# Minibinder design review: a Poribacteria zinc/iron-chelating domain-containing protein

Target sequence: MGVNKECGSCTMCCKLLGIPEIQKPANQWCENCNVGKGCQIYQNRPFSCHQFDCLWLQLDGIPEEFRPDKTQVVLSLTDHYDEDIVAYCDPDTPDNWRNGAFGKWLLNTANKLSERLFVVCGDDRKVVRLGSVATDKKSKV

Starting binder, 63 residues: MLTIREIIERLSRDPYFREVYGMPPVEELSDEEIRAYYEKMKKYNGPYGNELFLELEAEYGVR

Modelled complex:
């Protein structure tokens, strides 16, 4: 576990993730969030928030520049049947999950893990199946 | 393919899911109420329940 990682000034999940217990819709800043500073009720977070661990915090190997407030993408990992990466994207920057160094890293990582990436943006949700993306490298089998 | 009732039934096996969404026992819900909870899940895309929801839709499809 990432013992040297903390949220610091990152509050991105307080925008992107919905919190049904307090009727906070996804993609809106939570009323309890001091943006860029932290959750004002951190010790008394709803069960949904208390149970959430973003992938950046879970894994030491994810660089600082991929912290969610810098990418505007919050990553998580499913663990029910397969381990799949979920990218919760800010609707204001909907393409960040596939752009730049972050997008390249994310697509490669998801391809190695499960060959798919779940992308959630606004009210849209989709599965990107990366087997076809991986085969684009050579255009041949 | 899964119906939306079957998806909601699988999500509701977790008592915390029912508590988070204020859901009565799933067998008491009409098809209209099941659809309403299904749409609520899509709207909140929150940390609890959403990831199983995504896996079920991807693995089985929805009808």
């Amino acid at each position: 576990m990432g013992v040297n990682k903390e949220c610091g000034s990152c509050t991105m999940c307080c925008k992107l993730l919905g919190i049904p217990e307090i009727q906070k819709p996804a993609n809106q800043w939570c009323e309890n969030c001091n943006v860029g500073k932290g959750c004002q009720i951190y010790q008394n977070r709803p069960f949904s928030c208390h149970q959430f661990d973003c992938l950046w915090l879970q894994l030491d190997g994810i660089p600082e520049e991929f912290r969610p407030d810098k990418t505007q993408v919050v990553l998580s990992l499913t663990d029910h049947y397969d381990e799949d990466i979920v990218a919760y994207c800010d609707p204001d920057t909907p393409d960040n999950w596939r752009n730049g160094a972050f997008g390249k890293w994310l697509l490669n990582t998801a391809n190695k893990l499960s060959e798919r990436l779940f992308v959630v943006c606004g009210d849209d949700r989709k599965v990107v199946r990366l087997g076809s993306v991986a085969t684009d490298k050579k255009s041949k089998v | 393919m899964l119906t939306i009732r079957e998806i909601i039934e699988r999500l509701s096996r977790d008592p915390y899911f029912r508590e988070v969404y204020g859901m009565p026992p799933v067998e008491e819900l009409s098809d209209e109420e099941i659809r309403a909870y299904y749409e609520k899940m899509k709207k909140y895309n929150g940390p609890y329940g959403n990831e199983l929801f995504l896996e079920l839709e991807a693995e089985y499809g929805v009808r």

The target is a zinc/iron-chelating domain-containing protein from a Poribacteria bacterium, possibly a single domain of it. The site spans a target loop (L17 to A26), the nearby F47 and F52, and a strand surface where V86, Y88, F118 and V120 lie among polar residues such as S76 and R125. The binder meets it with helices 2, 3 and 4. All structures and outcomes here are computed, not measured.

Substitutions always refer to the binder, and target residues are labelled as such.

## 1. Y16->L, G46->L, E51->M, L52->T

This combination underperforms the starting design in silico and is dropped. The variant cannot be placed reliably, so its contacts are unknown. Methionine cannot reproduce the hydrogen bonds from binder E51 to target S76 and Y88, but any of the substitutions could be responsible.

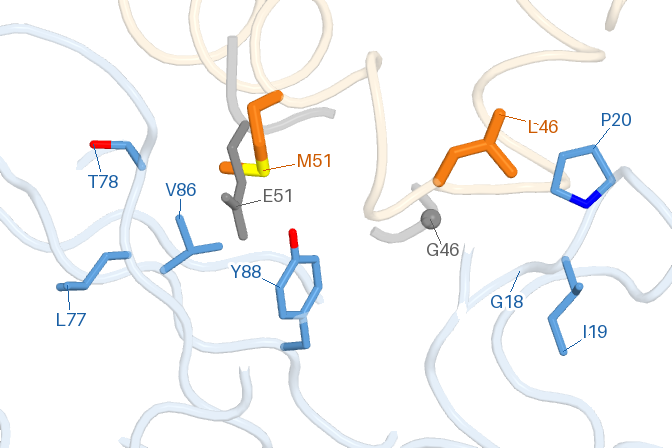
E51->M and G46->L near target G18, T78, V86 and Y88, with old side chains gray, new ones orange and target residues blue. In every panel, a dashed line is a polar contact in that particular model; a bond that most other predictions lack is treated as absent in the text.

## 2. K42->Q

K42->Q, in helix 3, is predicted to stabilize the complex and is kept. Lysine only grazes target R125, whereas glutamine hydrogen-bonds to it through both backbone and side chain. Removing a positive charge beside an arginine plausibly helps, even though binder E57 loses its salt bridge to that residue.

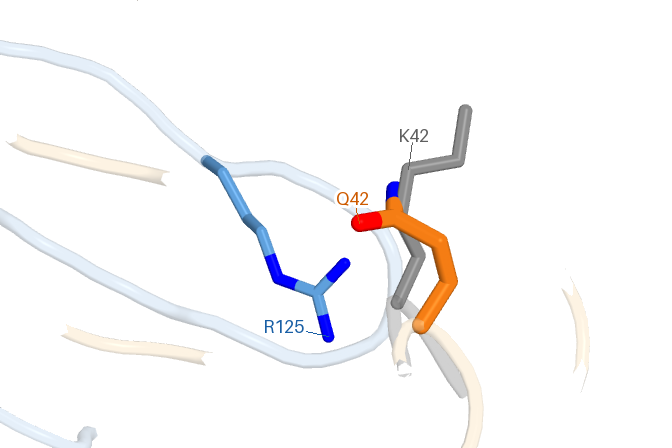
K42->Q beside target R125.

## 3. N50->Y

N50->Y is expected to enhance affinity and carries forward. This helix 4 position trades a hydrogen bond to target R125 for packing against target V120, a nonpolar surface that probably suits a ring better than a small amide. The binder's E57 salt bridge also returns, and its R10 and V20 reach target Y81 and F47, respectively.

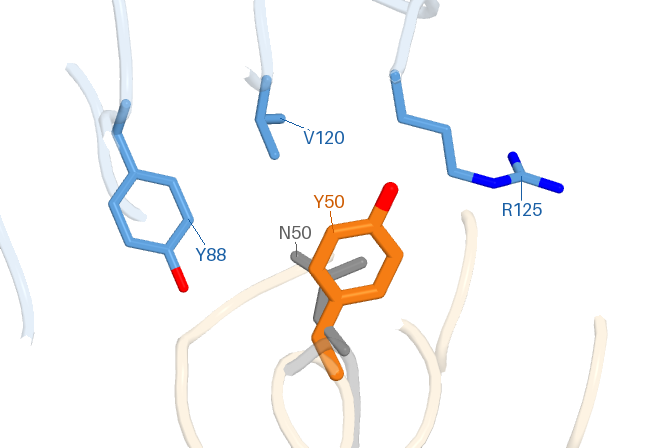
N50->Y with target Y88, V120 and R125.

## 4. N45->R, L54->R, E55->D, E57->D

Together these are predicted to be strongly deleterious, and none is kept. No dependable binding mode emerges. One suspect is the charge replacing binder L54, which rests against target V86 and F118, although shortening binder E57 could also break its salt bridge with target R125.

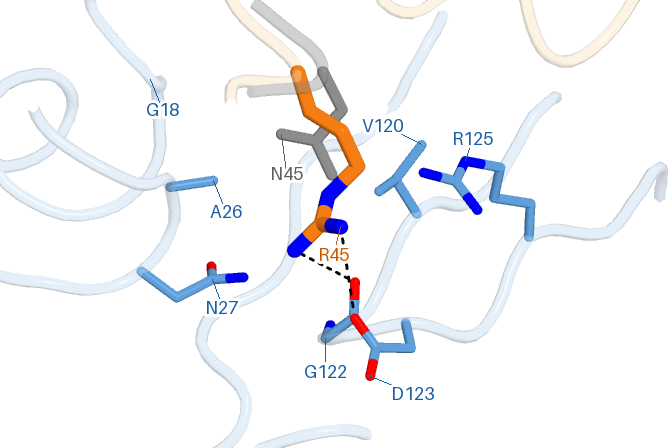
N45->R near target G18, A26, G122 and D123.

## 5. Y60->M

Y60->M is predicted to be neutral, so tyrosine stays. The helix 4 ring lies against target Y81, which methionine hardly reaches. Binder R10 also loses its hydrogen bond to that tyrosine, suggesting that neither contact contributes much.

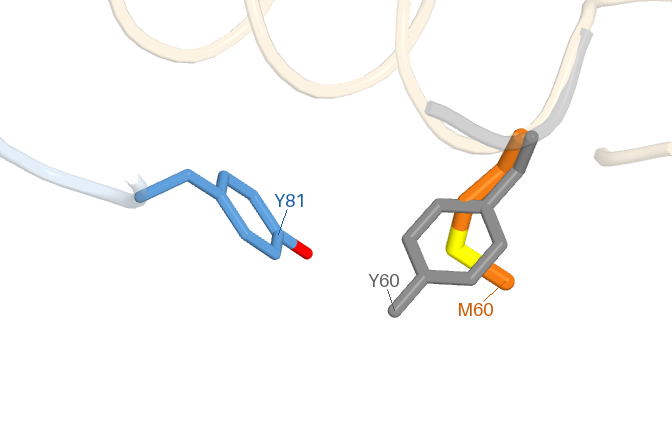
Y60->M beside target Y81.

## 6. E55->S

Expected affinity is essentially unchanged by E55->S, which is not adopted. In helix 4, glutamate hydrogen-bonds to target H80 and contacts target Y81, D84 and F118; serine retains only the Y81 contact. Relief of repulsion from target D84 may offset the losses.

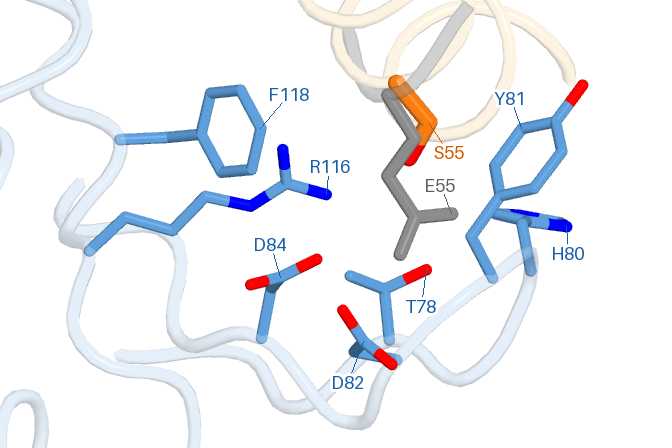
E55->S with target H80, Y81, D84 and F118.

## 7. Q42->T

Q42->T performs on a par with the best design so far in silico, and glutamine remains. Threonine gives up the hydrogen bond to target R125, while binder E55 gains bonds to target T78 and the H80 backbone. The benefit in step 2 may therefore owe more to removing lysine than to glutamine's hydrogen bonding.

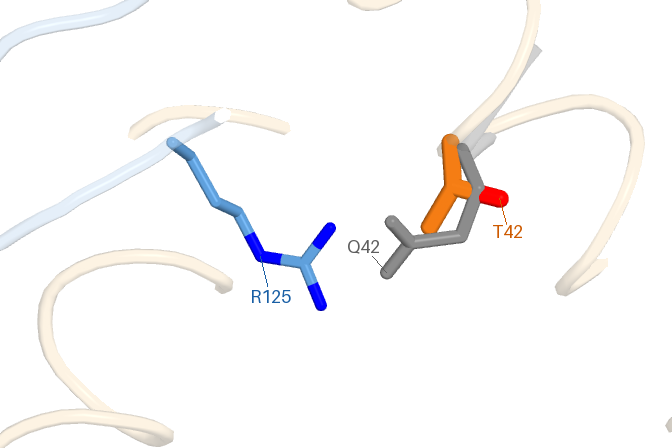
Q42->T beside target R125.

## 8. I8->V, E39->D, Q42->L, E55->R

This set is predicted to be beneficial and becomes the best design so far. Binder positions 8 and 39 remain off the interface, and L42 only brushes target R125. Binder R55 replaces repulsion from target D84 with a salt bridge, though it approaches the positive target R116. Binder Y50 also gains packing with target Y88. The charge reversal is a plausible contributor, but this step does not isolate it.

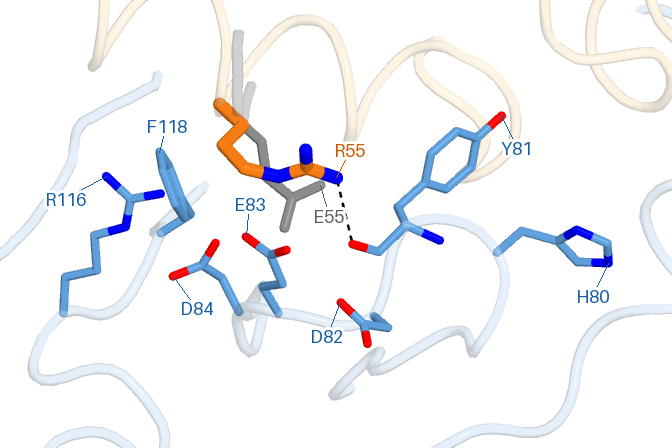
E55->R with target Y81, D84, R116 and F118.

## 9. F17->I

F17->I outperforms the best design so far in silico and is retained. Neither side chain at this helix 2 position makes lasting contact with the target, so the contacts do not explain the gain.

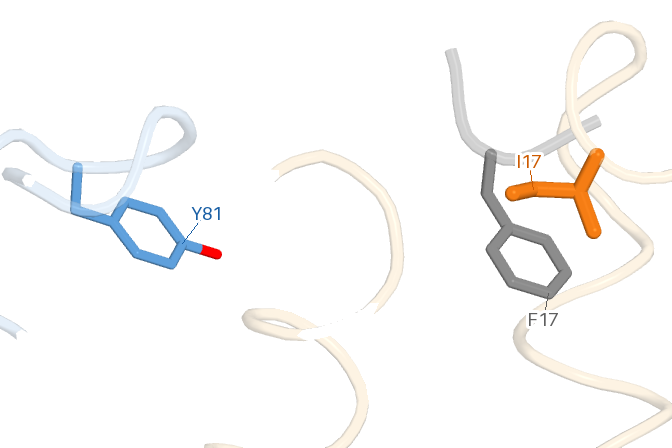
F17->I with target Y81.

## 10. Y16->R, N45->P, E51->D, L54->R

These substitutions are predicted to destabilize the complex severely and are discarded. The variant's placement is uncertain. Aspartate may be too short to preserve the bonds from binder E51 to target S76 and Y88, and arginine again replaces the well-packed binder L54. The individual effects cannot be separated.

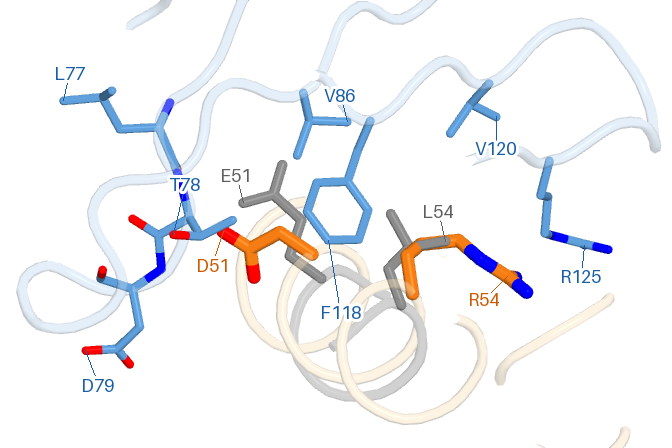
E51->D and L54->R near target T78, V86, F118, V120 and R125.

## 11. V20->K, Y44->M, Y48->R, L54->Y

This group is expected to reduce affinity sharply and is rejected. Modelling yields no trustworthy arrangement. Beforehand, binder V20 and Y44 cover the loop around target P20, binder Y48 meets target F47, and binder L54 sits on the strands. Disturbing all these regions at once may leave too little to anchor the binder.

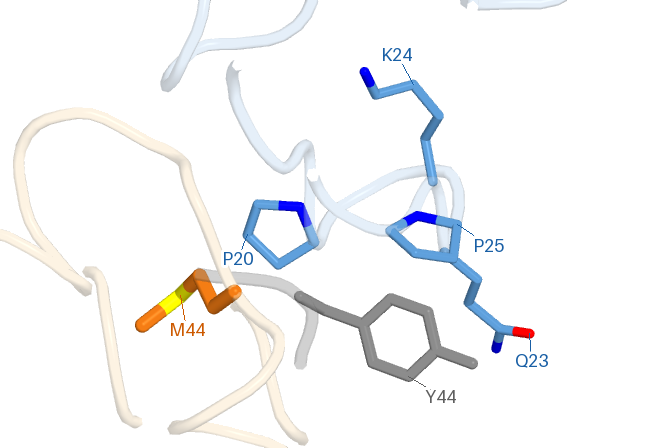
Y44->M near target P20, Q23, K24 and P25, with the variant laid onto the earlier design's pose.

## 12. Y16->L

On its own, Y16->L is predicted to be deleterious, so tyrosine stays in helix 2. Leucine preserves contact with target F47 but loses the packing and hydrogen bond with target E21. The backbone bond between binder Y44 and target I19 also disappears. Tyrosine's reach and hydroxyl appear to help secure the target loop.

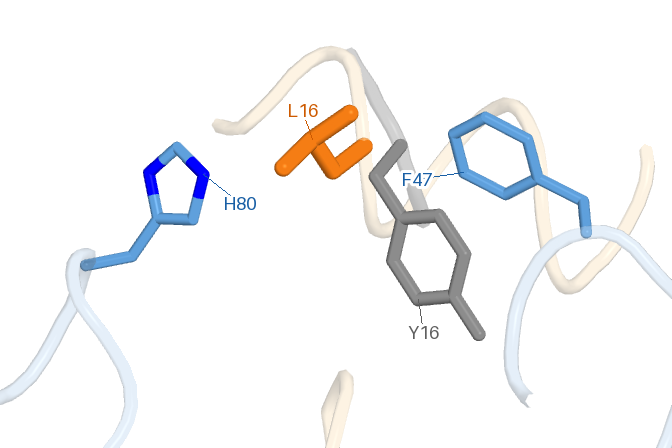
Y16->L near target F47 and H80, with the old binder laid onto the new pose.

## 13. G46->R

G46->R underperforms in silico and is not kept. Glycine, in the loop before helix 4, forms a backbone-to-backbone hydrogen bond with target G18. Arginine instead leans on target A26 and bonds to the backbone of target G122. Glycine's small size and flexibility may allow a close approach that these new contacts cannot replace.

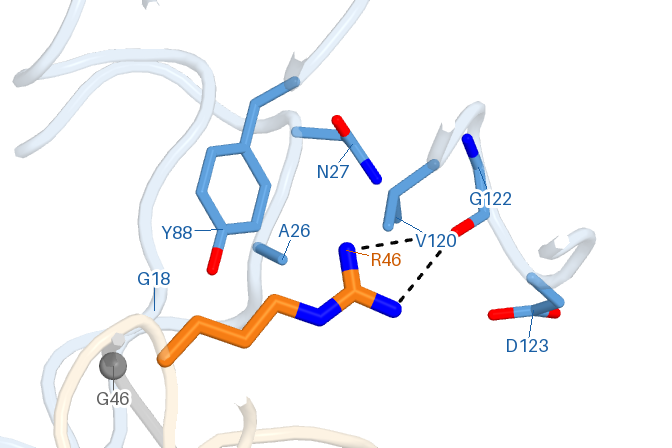
G46->R with target G18, A26 and G122.

## 14. L54->M

L54->M is expected to reduce affinity greatly, and leucine remains. Both side chains contact target V86, F118, V120 and R125, and the only loss is between binder P47 and target Y88. That hardly explains so large an effect. Leucine's branched shape may fit more snugly than the longer, more flexible methionine.

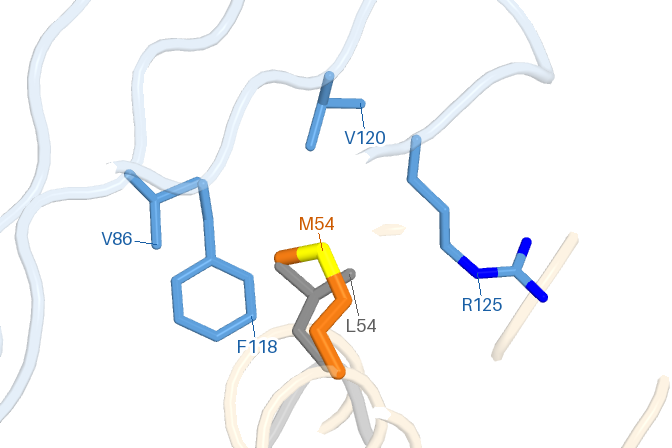
L54->M against target V86, F118, V120 and R125.

## 15. Y16->S, Y21->L, Y44->D, R55->G

In silico, this variant underperforms by a wide margin and is set aside. Its binding geometry is unresolved. It removes binder tyrosines that cover the target loop from P20 to P25, so lost aromatic packing is a reasonable guess, with no single substitution identifiable as the cause.

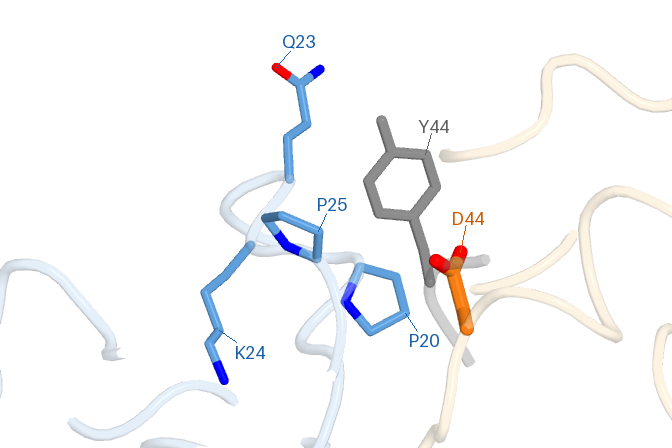
Y44->D near target P20, Q23, K24 and P25.

## 16. R55->H

The prediction for R55->H is neutral, leaving arginine in place. In the best design so far, arginine now only skims target T78, D84 and F118. Histidine hydrogen-bonds to target D84 and nestles against target T78, Y81 and F118, yet these added contacts bring no computed advantage.

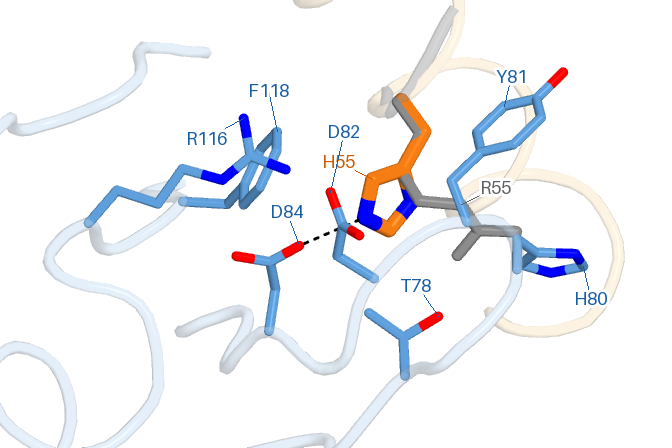
R55->H with target T78, Y81, D84 and F118.

## 17. V20->H

V20->H is predicted to destabilize the complex substantially and is dropped. Valine, in helix 2, fits against target P20 and E21. Histidine keeps the proline contact and hydrogen-bonds to target S48, but binder Y16 loses target E21 and binder Y44 loses its backbone bond to target I19. The larger, polar ring probably unsettles the fit along this loop.

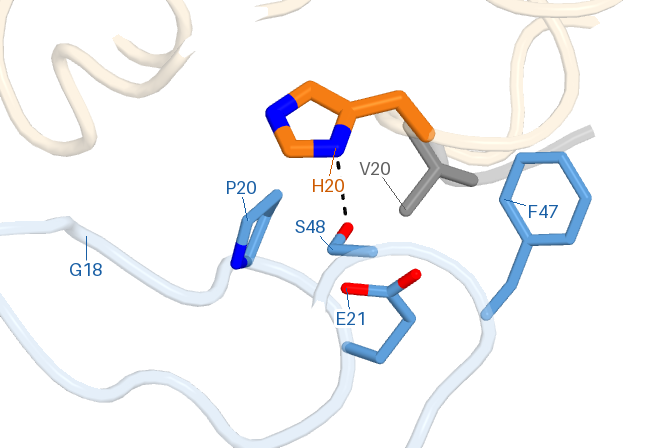
V20->H near target P20, E21, F47 and S48, with the old binder laid onto the new pose.

## 18. L54->F

L54->F is predicted to be highly deleterious and is not adopted. Phenylalanine still reaches target F118, V120 and R125, but misses target V86. Binder E51 also loses contact with target V86 and Y88, including its hydrogen bond to the latter. As with methionine, hydrophobicity seems insufficient without leucine's shape.

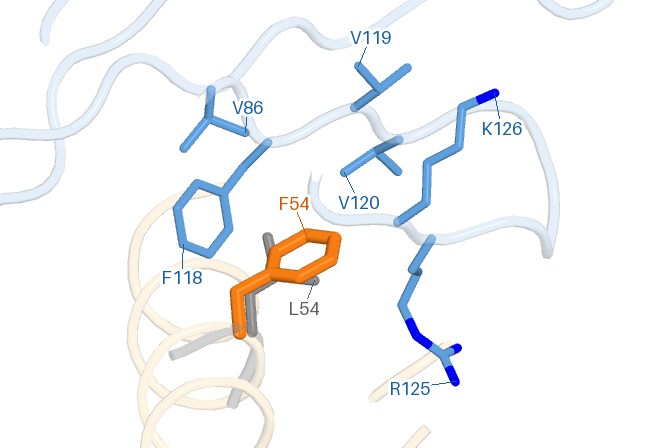
L54->F against target V86, F118, V120 and R125.

## The final design

The best design overall comes from step 9 and far outperforms the start in silico. It carries I8->V, F17->I, E39->D, K42->L, N50->Y and E55->R, and its interface is predicted with confidence.

Final sequence: MLTIREIVERLSRDPYIREVYGMPPVEELSDEEIRAYYDKMLKYNGPYGYELFLRLEAEYGVR

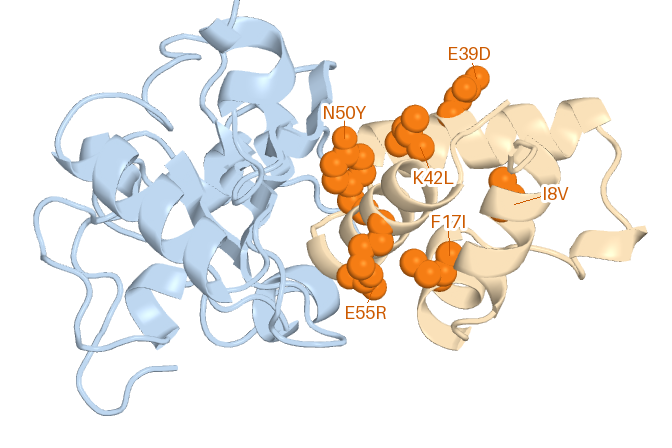
The final complex, with the target pale blue, the binder pale orange and side chains that differ from the start as orange spheres.

## What this target wants

On the strands, the predictions favor leucine at binder position 54, against target V86, F118, V120 and R125; even methionine and phenylalanine fare much worse. Tyrosine is preferred to asparagine at position 50, beside target Y88 and V120. Binder E51 hydrogen-bonds to target S76 and Y88 and looks worth preserving, although it is never changed alone.

Along the target loop, they favor tyrosine at binder position 16, compact valine at 20 and glycine at 46. Binder Y44 adds packing and a backbone bond, but is likewise tested only in combinations.

An uncharged residue is favored over lysine at binder position 42, near target R125, and isoleucine over phenylalanine at 17. Positions 55 and 60 appear tolerant. The predictions argue against reshaping binder L54, replacing several packing residues at once, or trading backbone bonds to the target loop for new side-chain contacts.